The target is a tail assembly chaperone, with the sequence: MAKQTTSPAEAEAKGIETQQVAYGGHAYEVPATVDDWPIEALEAAERGLPSTLLRSVLGPAQYGAFKARHNTVKDLRALSDAIAEASGFTASLGN

The starting design is a 63-residue minibinder: SDAAVLRRLEEIAAAGVTREASDEAKRYAKENWKKVSSRTRTRITLFLFFFNWKVEEEELKNQ

A model of the two together, with the target as the first chain:
Amino acid sequence: MAKQTTSPAEAEAKGIETQQVAYGGHAYEVPATVDDWPIEALEAAERGLPSTLLRSVLGPAQYGAFKARHNTVKDLRALSDAIAEASGFTASLGN
Amino acid sequence: SDAAVLRRLEEIAAAGVTREASDEAKRYAKENWKKVSSRTRTRITLFLFFFNWKVEEEELKNQ
């Protein structure tokens, strides 16, 4: 049983285009369009599970690095908002 | 159209980060759920997720 996670290496191997999202002086690679997000991210959104959503979109390596640098709920929210904005959701919700 | 539904959800959220706006957005999405594509349903689900979470955060600030 192989779970599809979107690490940069997996995205490149599958031909998935990625984009960079900056937070806290670091760049994180996520799929360029929501259509390429892992199904697990949608499932997490349906259940209201923000950490699961972020982990799914970043993949385990990037999520681990993020947590090592920024281990608060506020940080998780801020990166998630940056990803949502980069993915075509409105930034007006942040203001 | 799908774009009109998404635009309306953004307008509802722009009125304020409130429980009332979140409930209105959810109701509007439910009313139009079968009229939009599966791709748009995914975007609506993610939009409501992020908006509801922001509303919850705002409510905690006011406690």
């Amino acid at each position: 049983m192989a779970k599809q996670t979107t690490s940069p290496a997996e995205a490149e191997a599958k031909g998935i285009e990625t984009q960079q999202v900056a937070y806290g002086g670091h760049a994180y690679e996520v799929p360029a369009t929501v259509d390429d997000w892992p199904i697990e991210a949608l499932e997490a959104a349906e259940r209201g599970l923000p950490s699961t959503l972020l982990r799914s979109v970043l993949g385990p390596a990037q999520y681990g690095a993020f947590k090592a640098r920024h281990n608060t709920v506020k940080d998780l929210r801020a990166l998630s908002d940056a990803i949502a904005e980069a993915s075509g959701f409105t930034a007006s919700l942040g203001n | 159209s799908d774009a009109a539904v998404l635009r309306r959800l953004e307008e509802i959220a722009a009125a304020g980060v409130t429980r009332e706006a979140s409930d209105e957005a959810k109701r509007y999405a439910k009313e139009n759920w079968k009229k939009v594509s599966s791709r748009t349903r995914t975007r609506i689900t993610l939009f409501l997720f992020f908006f509801n979470w922001k509303v919850e955060e705002e409510e905690l600030k006011n406690q």

All structures here are computed rather than measured, so every effect on binding is a prediction.

With histidine in place of the binder's Phe47 and aspartate in place of Phe49, predicted binding falls below that of the starting design. Both rings sit on helix 3, where Phe47 lies against target Phe89 and Leu93, and Phe49 covers target Ala45, Gly48, Leu49, Pro50 and Leu53. The variant cannot be placed reliably on the target. Polar groups probably suit these greasy patches poorly, though neither change is tested alone. The starting design remains the current lead.

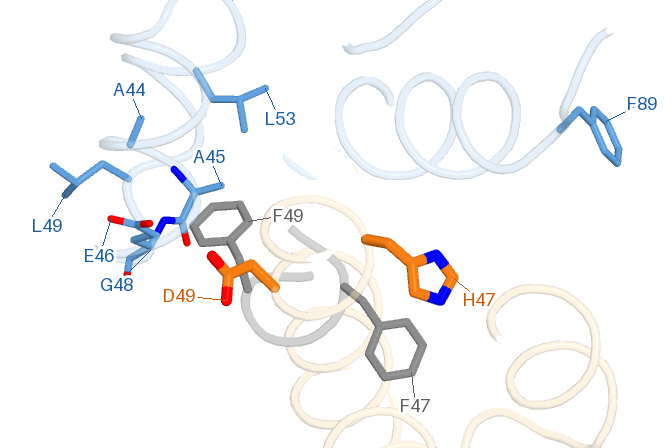
Histidine in place of Phe47 and aspartate in place of Phe49, with old side chains gray, new ones orange, and target residues, including Ala45, Leu49 and Phe89, blue. Throughout, dashed lines are the polar contacts of just the one model drawn; the text follows the consensus of the predictions, so the two can differ.

Lysine in place of Arg43 leaves the binder's predicted grip about as it was. This helix 3 arginine only grazes target Val34, Ser87, Gly88 and Phe89, and lysine likewise just brushes Phe89 and Leu93, so little seems to be at stake in this pose. Arginine stays.

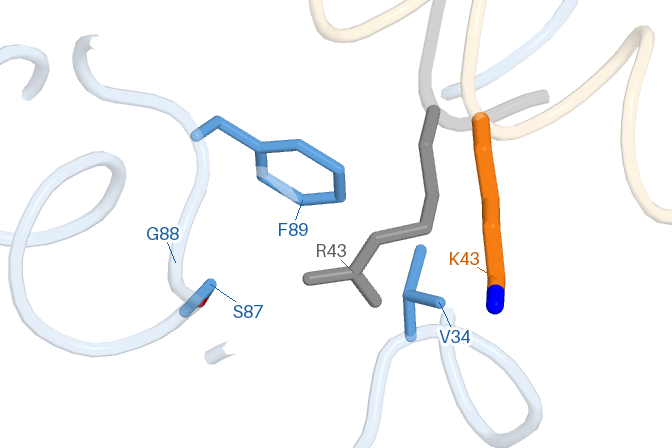
Lysine in place of Arg43, near target Val34, Ser87, Gly88 and Phe89.

Compared with the current lead, the variant with alanine in place of Leu6 ranks far higher for predicted binding. The leucine, on helix 1, has no steady target contact, whereas alanine rests against target Leu93. The binder's Arg43 also gains hydrogen bonds to target Thr33 and the backbone of Gly94 and Asn95, while its Phe50 loses contact with target Ser80. The smaller side chain may make room for the target's C-terminal tail to settle within the arginine's reach. This variant becomes the current lead.

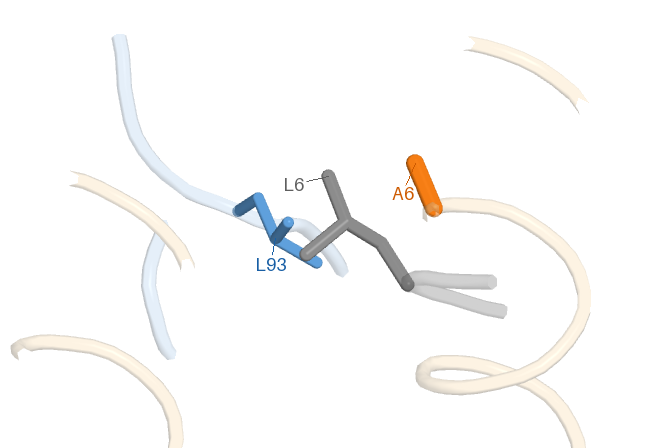
Alanine in place of Leu6, beside target Leu93.

The affinity computed with isoleucine in place of Leu46 exceeds that of the current lead. Both side chains reach from helix 3 to target Trp37 and Phe89, while the binder's Phe50 regains target Ser80 and loses target Leu53. These small shifts do not clearly explain the gain. Isoleucine is carried forward.

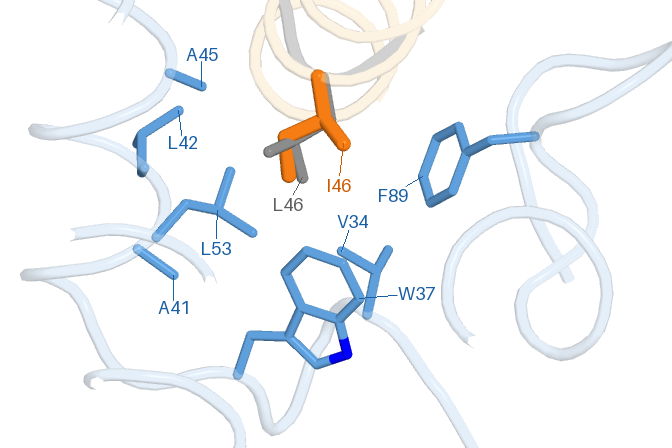
Isoleucine in place of Leu46, among target residues including Trp37, Leu42 and Phe89.

The variant with phenylalanine in place of Lys35 is predicted to bind about as well as the current lead. Neither residue at this helix 2 position makes lasting contact with the target. A close approach of like charges, binder Glu57 and target Asp81, disappears without evident benefit, and the change is dropped.

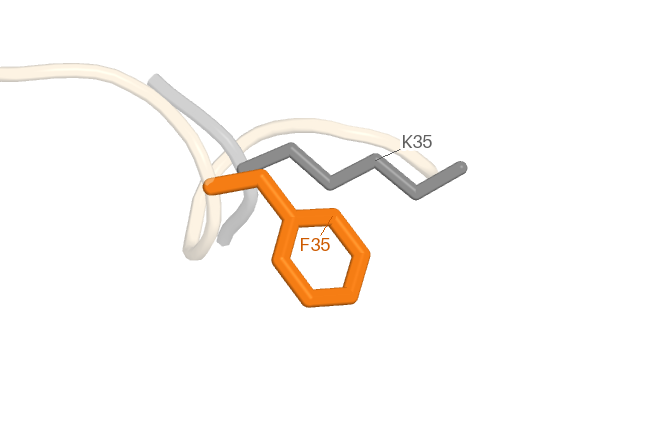
Phenylalanine in place of Lys35, with no target residue close enough to draw.

With phenylalanine in place of Ile46 and leucine in place of Phe49, predicted binding drops sharply. In the current lead, Ile46 meets target Trp37 and Phe89, and Phe49 covers the patch around target Leu49; the variant yields no trustworthy complex. A ring may crowd the first site, or leucine may underfill the second. Both changes keep the side chains hydrophobic, which suggests that shape matters too. Neither is kept.

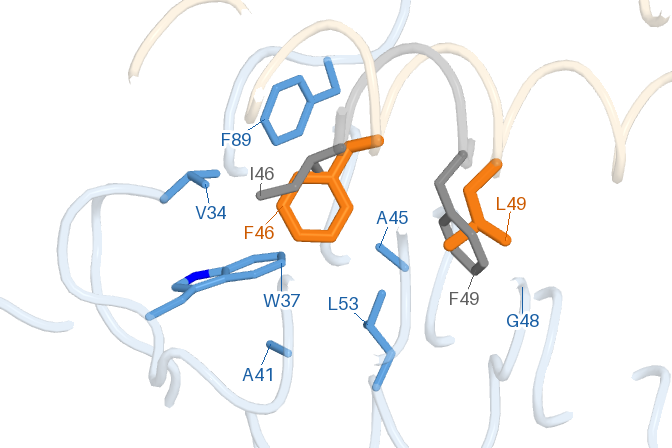
Phenylalanine in place of Ile46 and leucine in place of Phe49, near target Trp37, Ala45, Leu53 and Phe89.

Isoleucine in place of Trp53 leaves the modelled grip essentially unchanged. The helix 3 tryptophan touches target Pro50, Leu76, Arg77 and Ser80 and makes a backbone hydrogen bond with Arg77, while isoleucine retains only Pro50. The large ring's extra contacts apparently add little, but the current lead stands.

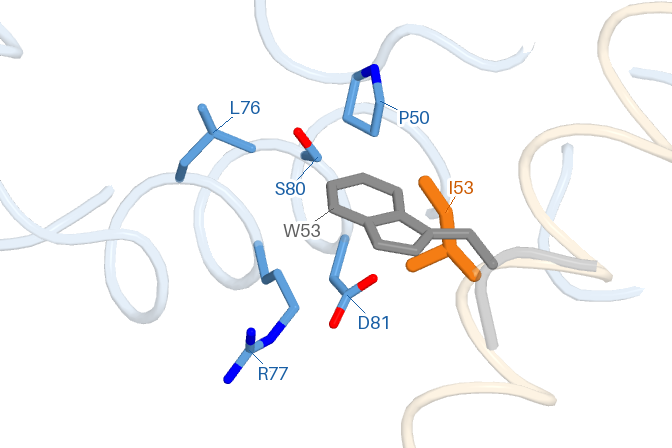
Isoleucine in place of Trp53, near target Pro50, Leu76, Arg77 and Ser80.

Against the current lead, a variant with serine in place of Glu10 and leucine in place of Trp53 ranks higher for predicted binding. On helix 1, glutamate's contact with target Ser92 gives way to a serine hydrogen bond to the backbone of target Ala91. Leucine, like isoleucine before it, touches only target Pro50. The new bond may help secure the tail, but neither change can be credited alone. Both are carried forward.

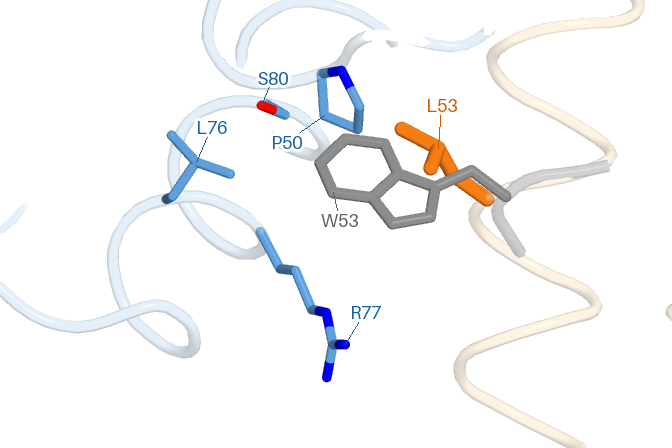
Leucine in place of Trp53, near target Pro50, Leu76, Arg77 and Ser80.

With lysine in place of Arg43 once more, the expected affinity trails that of the current lead. By now the arginine forms a salt bridge with target Asp35, lies against Val34 and Leu93, and hydrogen-bonds to Thr33 and the backbone of Leu93, Gly94 and Asn95. Lysine keeps only the packing against Leu93, probably because its single amine cannot serve as many partners as arginine's broad guanidinium group. A once neutral change can thus become costly when its surroundings shift. Arginine stays.

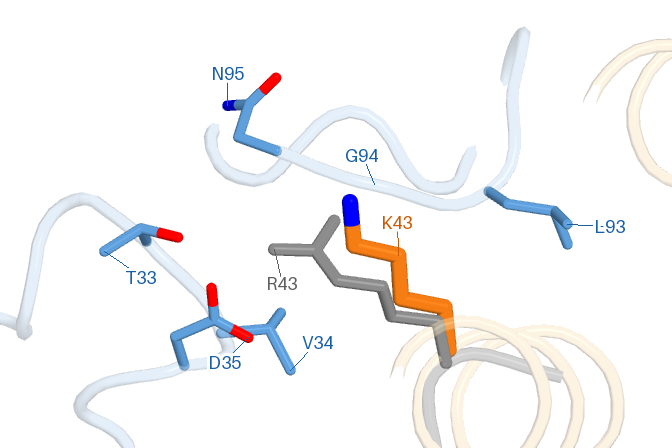
Lysine in place of Arg43, near target Thr33, Asp35 and Leu93 to Asn95.

The variant with leucine in place of Ala6 and glutamine in place of Thr45 is predicted to be a far weaker binder. Leucine still touches target Leu93. On helix 3, threonine rests on target Leu42, Ala45 and Glu46, whereas glutamine keeps Leu42 and hydrogen-bonds to Glu46. Binder Lys54 gains a salt bridge to target Asp81, but Ser10 loses its bond to target Ala91, and Arg43 its links to target Thr33 and Asp35. The losses seem to outweigh the gains, and both changes are discarded.

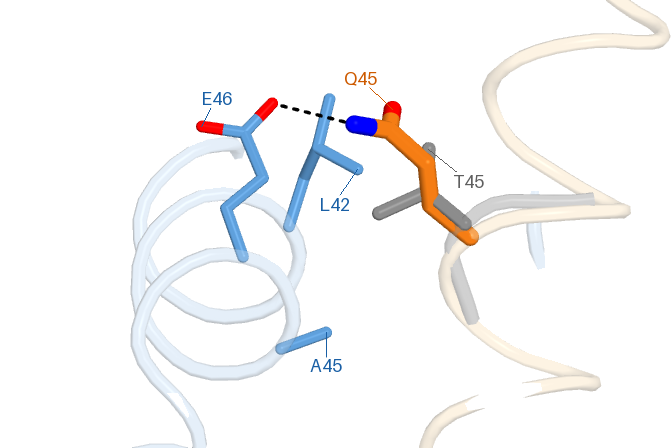
Glutamine in place of Thr45, beside target Leu42, Ala45 and Glu46.

With leucine in place of Ala6 alone, predicted binding is greatly reduced. Contact with target Leu93 persists, yet the binder's Ser10 and Arg43 lose the same bonds as in the previous variant. Leucine therefore suffices for a large loss without the glutamine, plausibly because its bulk displaces the target's tail. Alanine stays.

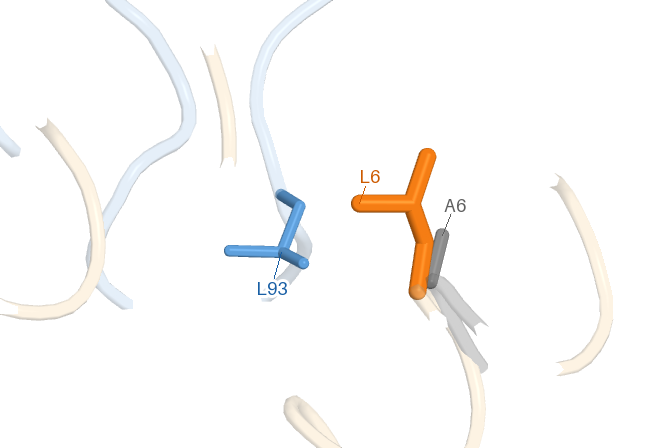
Leucine in place of Ala6, beside target Leu93.

Valine in place of Arg43 loosens the predicted grip severely. Short and nonpolar, valine only skims target Val34 and Phe89 and cannot replace the arginine's salt bridge or hydrogen bonds. Binder Ser10 also loses its hold on target Ala91, hinting that the contacts along the tail support one another. The change is rejected.

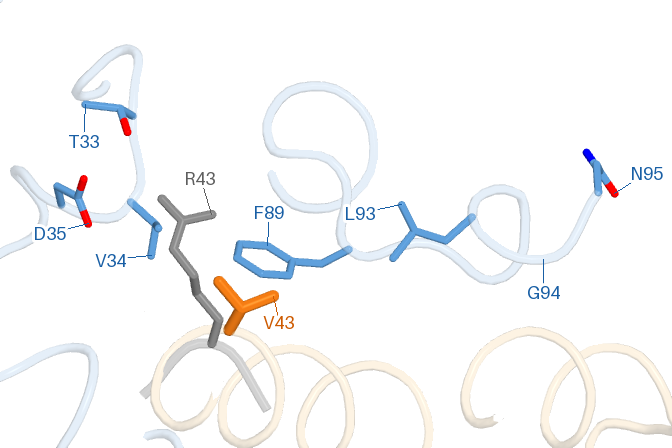
Valine in place of Arg43, near target Val34, Asp35, Phe89 and Leu93.

Set beside the current lead, the variant with leucine in place of Ile46 ranks about equally for predicted binding. Either isomer sits against target Trp37 and Phe89. Binder Phe50 trades target Ser80 for target Leu53, and Arg43 loses its bond to target Thr33. The contacts do not explain why isoleucine's earlier advantage is absent here. Isoleucine is retained.

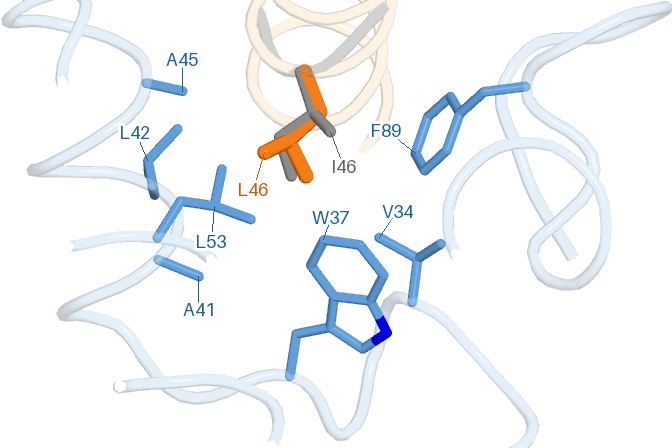
Leucine in place of Ile46, among target residues including Trp37, Leu53 and Phe89.

The affinity computed with leucine in place of Arg43 and phenylalanine in place of the binder's Leu53 falls far short of the current lead's. The ring adds target Arg77 and Ser80 to the Pro50 contact, and binder Arg39 gains a hydrogen bond to the backbone of target Asn95. Leu43, however, offers only nonpolar contact with target Val34 and Phe89, and Ser10 loses target Ala91. Losing the arginine's polar network is the likelier cause, given the valine result. Neither change is kept.

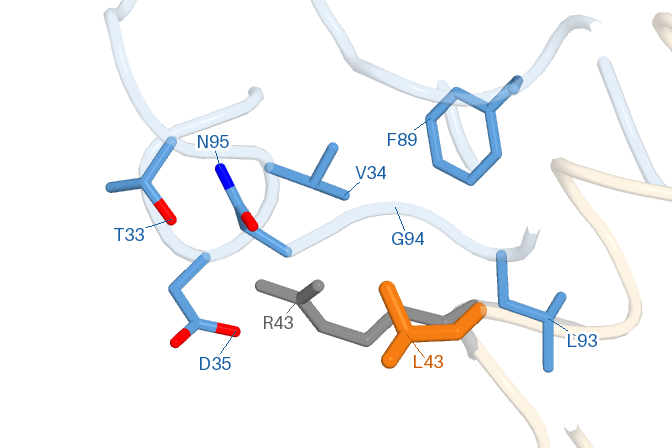
Leucine in place of Arg43, near target Val34, Asp35, Phe89 and Asn95.

The variant with glutamine in place of Ser10 and methionine in place of Arg43 is predicted to be a weaker binder. Glutamine touches target Ser92 instead of bonding to Ala91. Methionine lies along target Val34, Phe89 and Leu93, mimicking arginine's length without its charge or hydrogen-bond donors, and binder Arg39 no longer packs against target Asp35. Either change may contribute, and both are dropped.

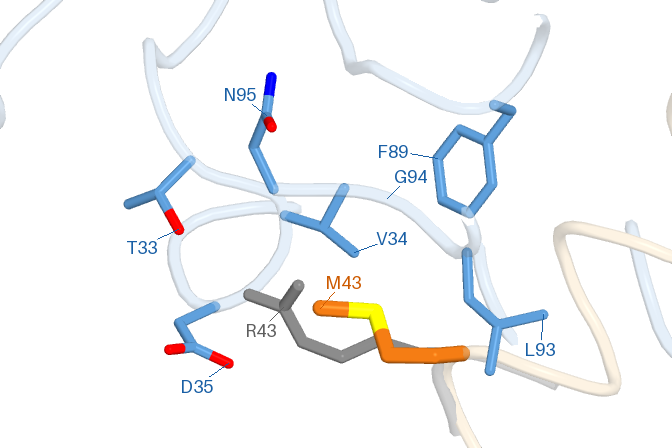
Methionine in place of Arg43, near target Val34, Asp35, Phe89 and Leu93.

With tyrosine in place of Arg43 and glutamine in place of Phe50, predicted binding is much poorer. The changes remove both the arginine that holds the tail and the helix 3 ring that nestles among target Trp37, Ser80, Ala84 and Phe89. No dependable bound structure emerges, and the two effects cannot be separated. The current lead stands.

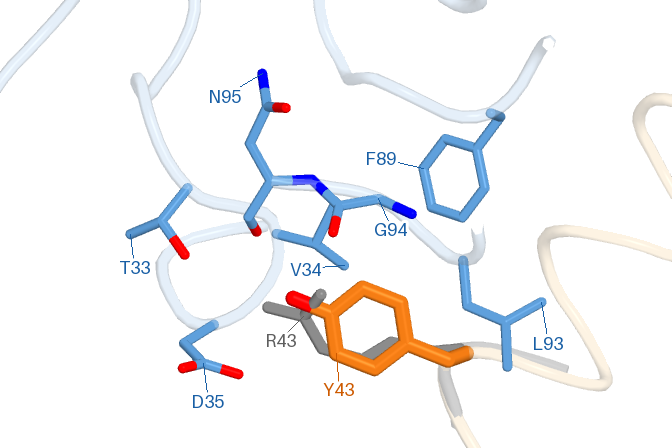
Tyrosine in place of Arg43, laid onto the earlier design's pose near target Thr33, Asp35 and Leu93.

Glycine in place of Lys54 keeps the expected grip about the same. This helix 3 lysine barely reaches target Asp81 and Thr90, and glycine makes no steady contact, so the position appears peripheral. Lysine stays.

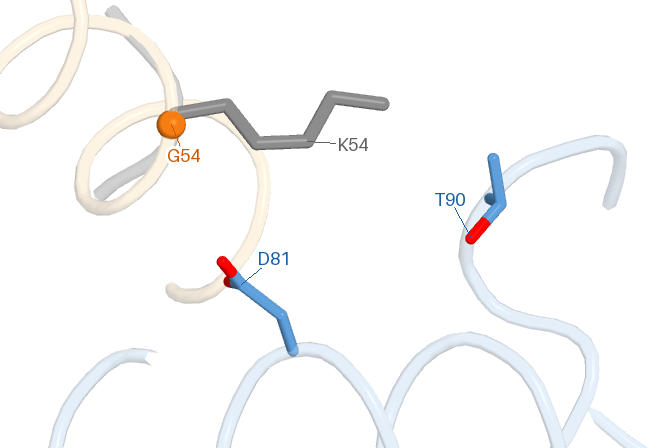
Glycine in place of Lys54, near target Asp81 and Thr90.

Compared with the current lead, the variant with aspartate in place of Phe50 ranks far lower for predicted binding. The ring's packing against target Trp37, Ser80, Ala84 and Phe89 is removed, and the binder's placement becomes uncertain. A short, charged side chain would probably leave this largely hydrophobic site underfilled and be costly to bury. Phenylalanine stays.

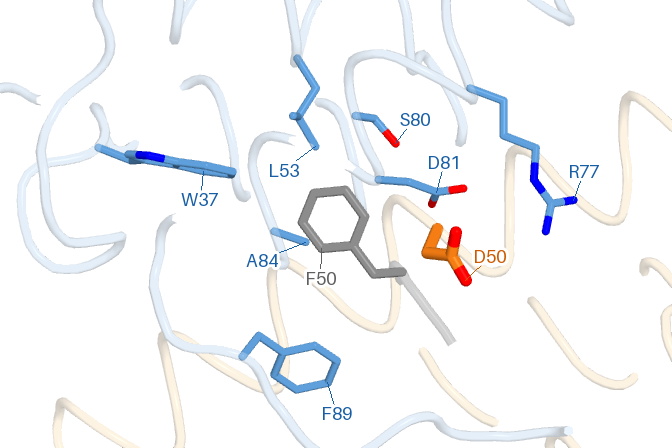
Aspartate in place of Phe50, among target residues including Trp37, Ser80, Ala84 and Phe89.

The best design overall carries alanine in place of Leu6, serine in place of Glu10, isoleucine in place of Leu46 and leucine in place of Trp53, and is predicted to bind far better than the starting design. Its sequence is: SDAAVARRLSEIAAAGVTREASDEAKRYAKENWKKVSSRTRTRITIFLFFFNLKVEEEELKNQ

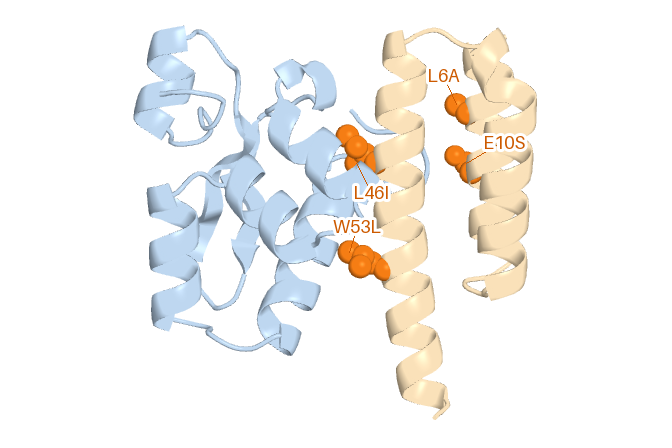
The final complex, with the target pale blue, the binder pale orange and the side chains that differ from the start as orange spheres.

Against this target, the predictions favor a well-fitted hydrophobic face on binder helix 3. It has isoleucine or leucine at 46 and phenylalanine at 50 against target Trp37 and Phe89, phenylalanine at 47 against target Phe89 and Leu93, and phenylalanine at 49 over the patch around target Leu49, although 47 and 49 are only tested in paired changes. At binder position 53, a medium aliphatic side chain touching target Pro50 is enough.

They also favor holding the target's tail. That calls for a small alanine at binder position 6 and arginine at 43, linking target Thr33 and Asp35 to the tail's backbone, with serine at 10 possibly helping at target Ala91. The predictions argue against leucine's bulk at 6, replacing Arg43 once it engages the tail, and putting charged or polar groups into the hydrophobic face.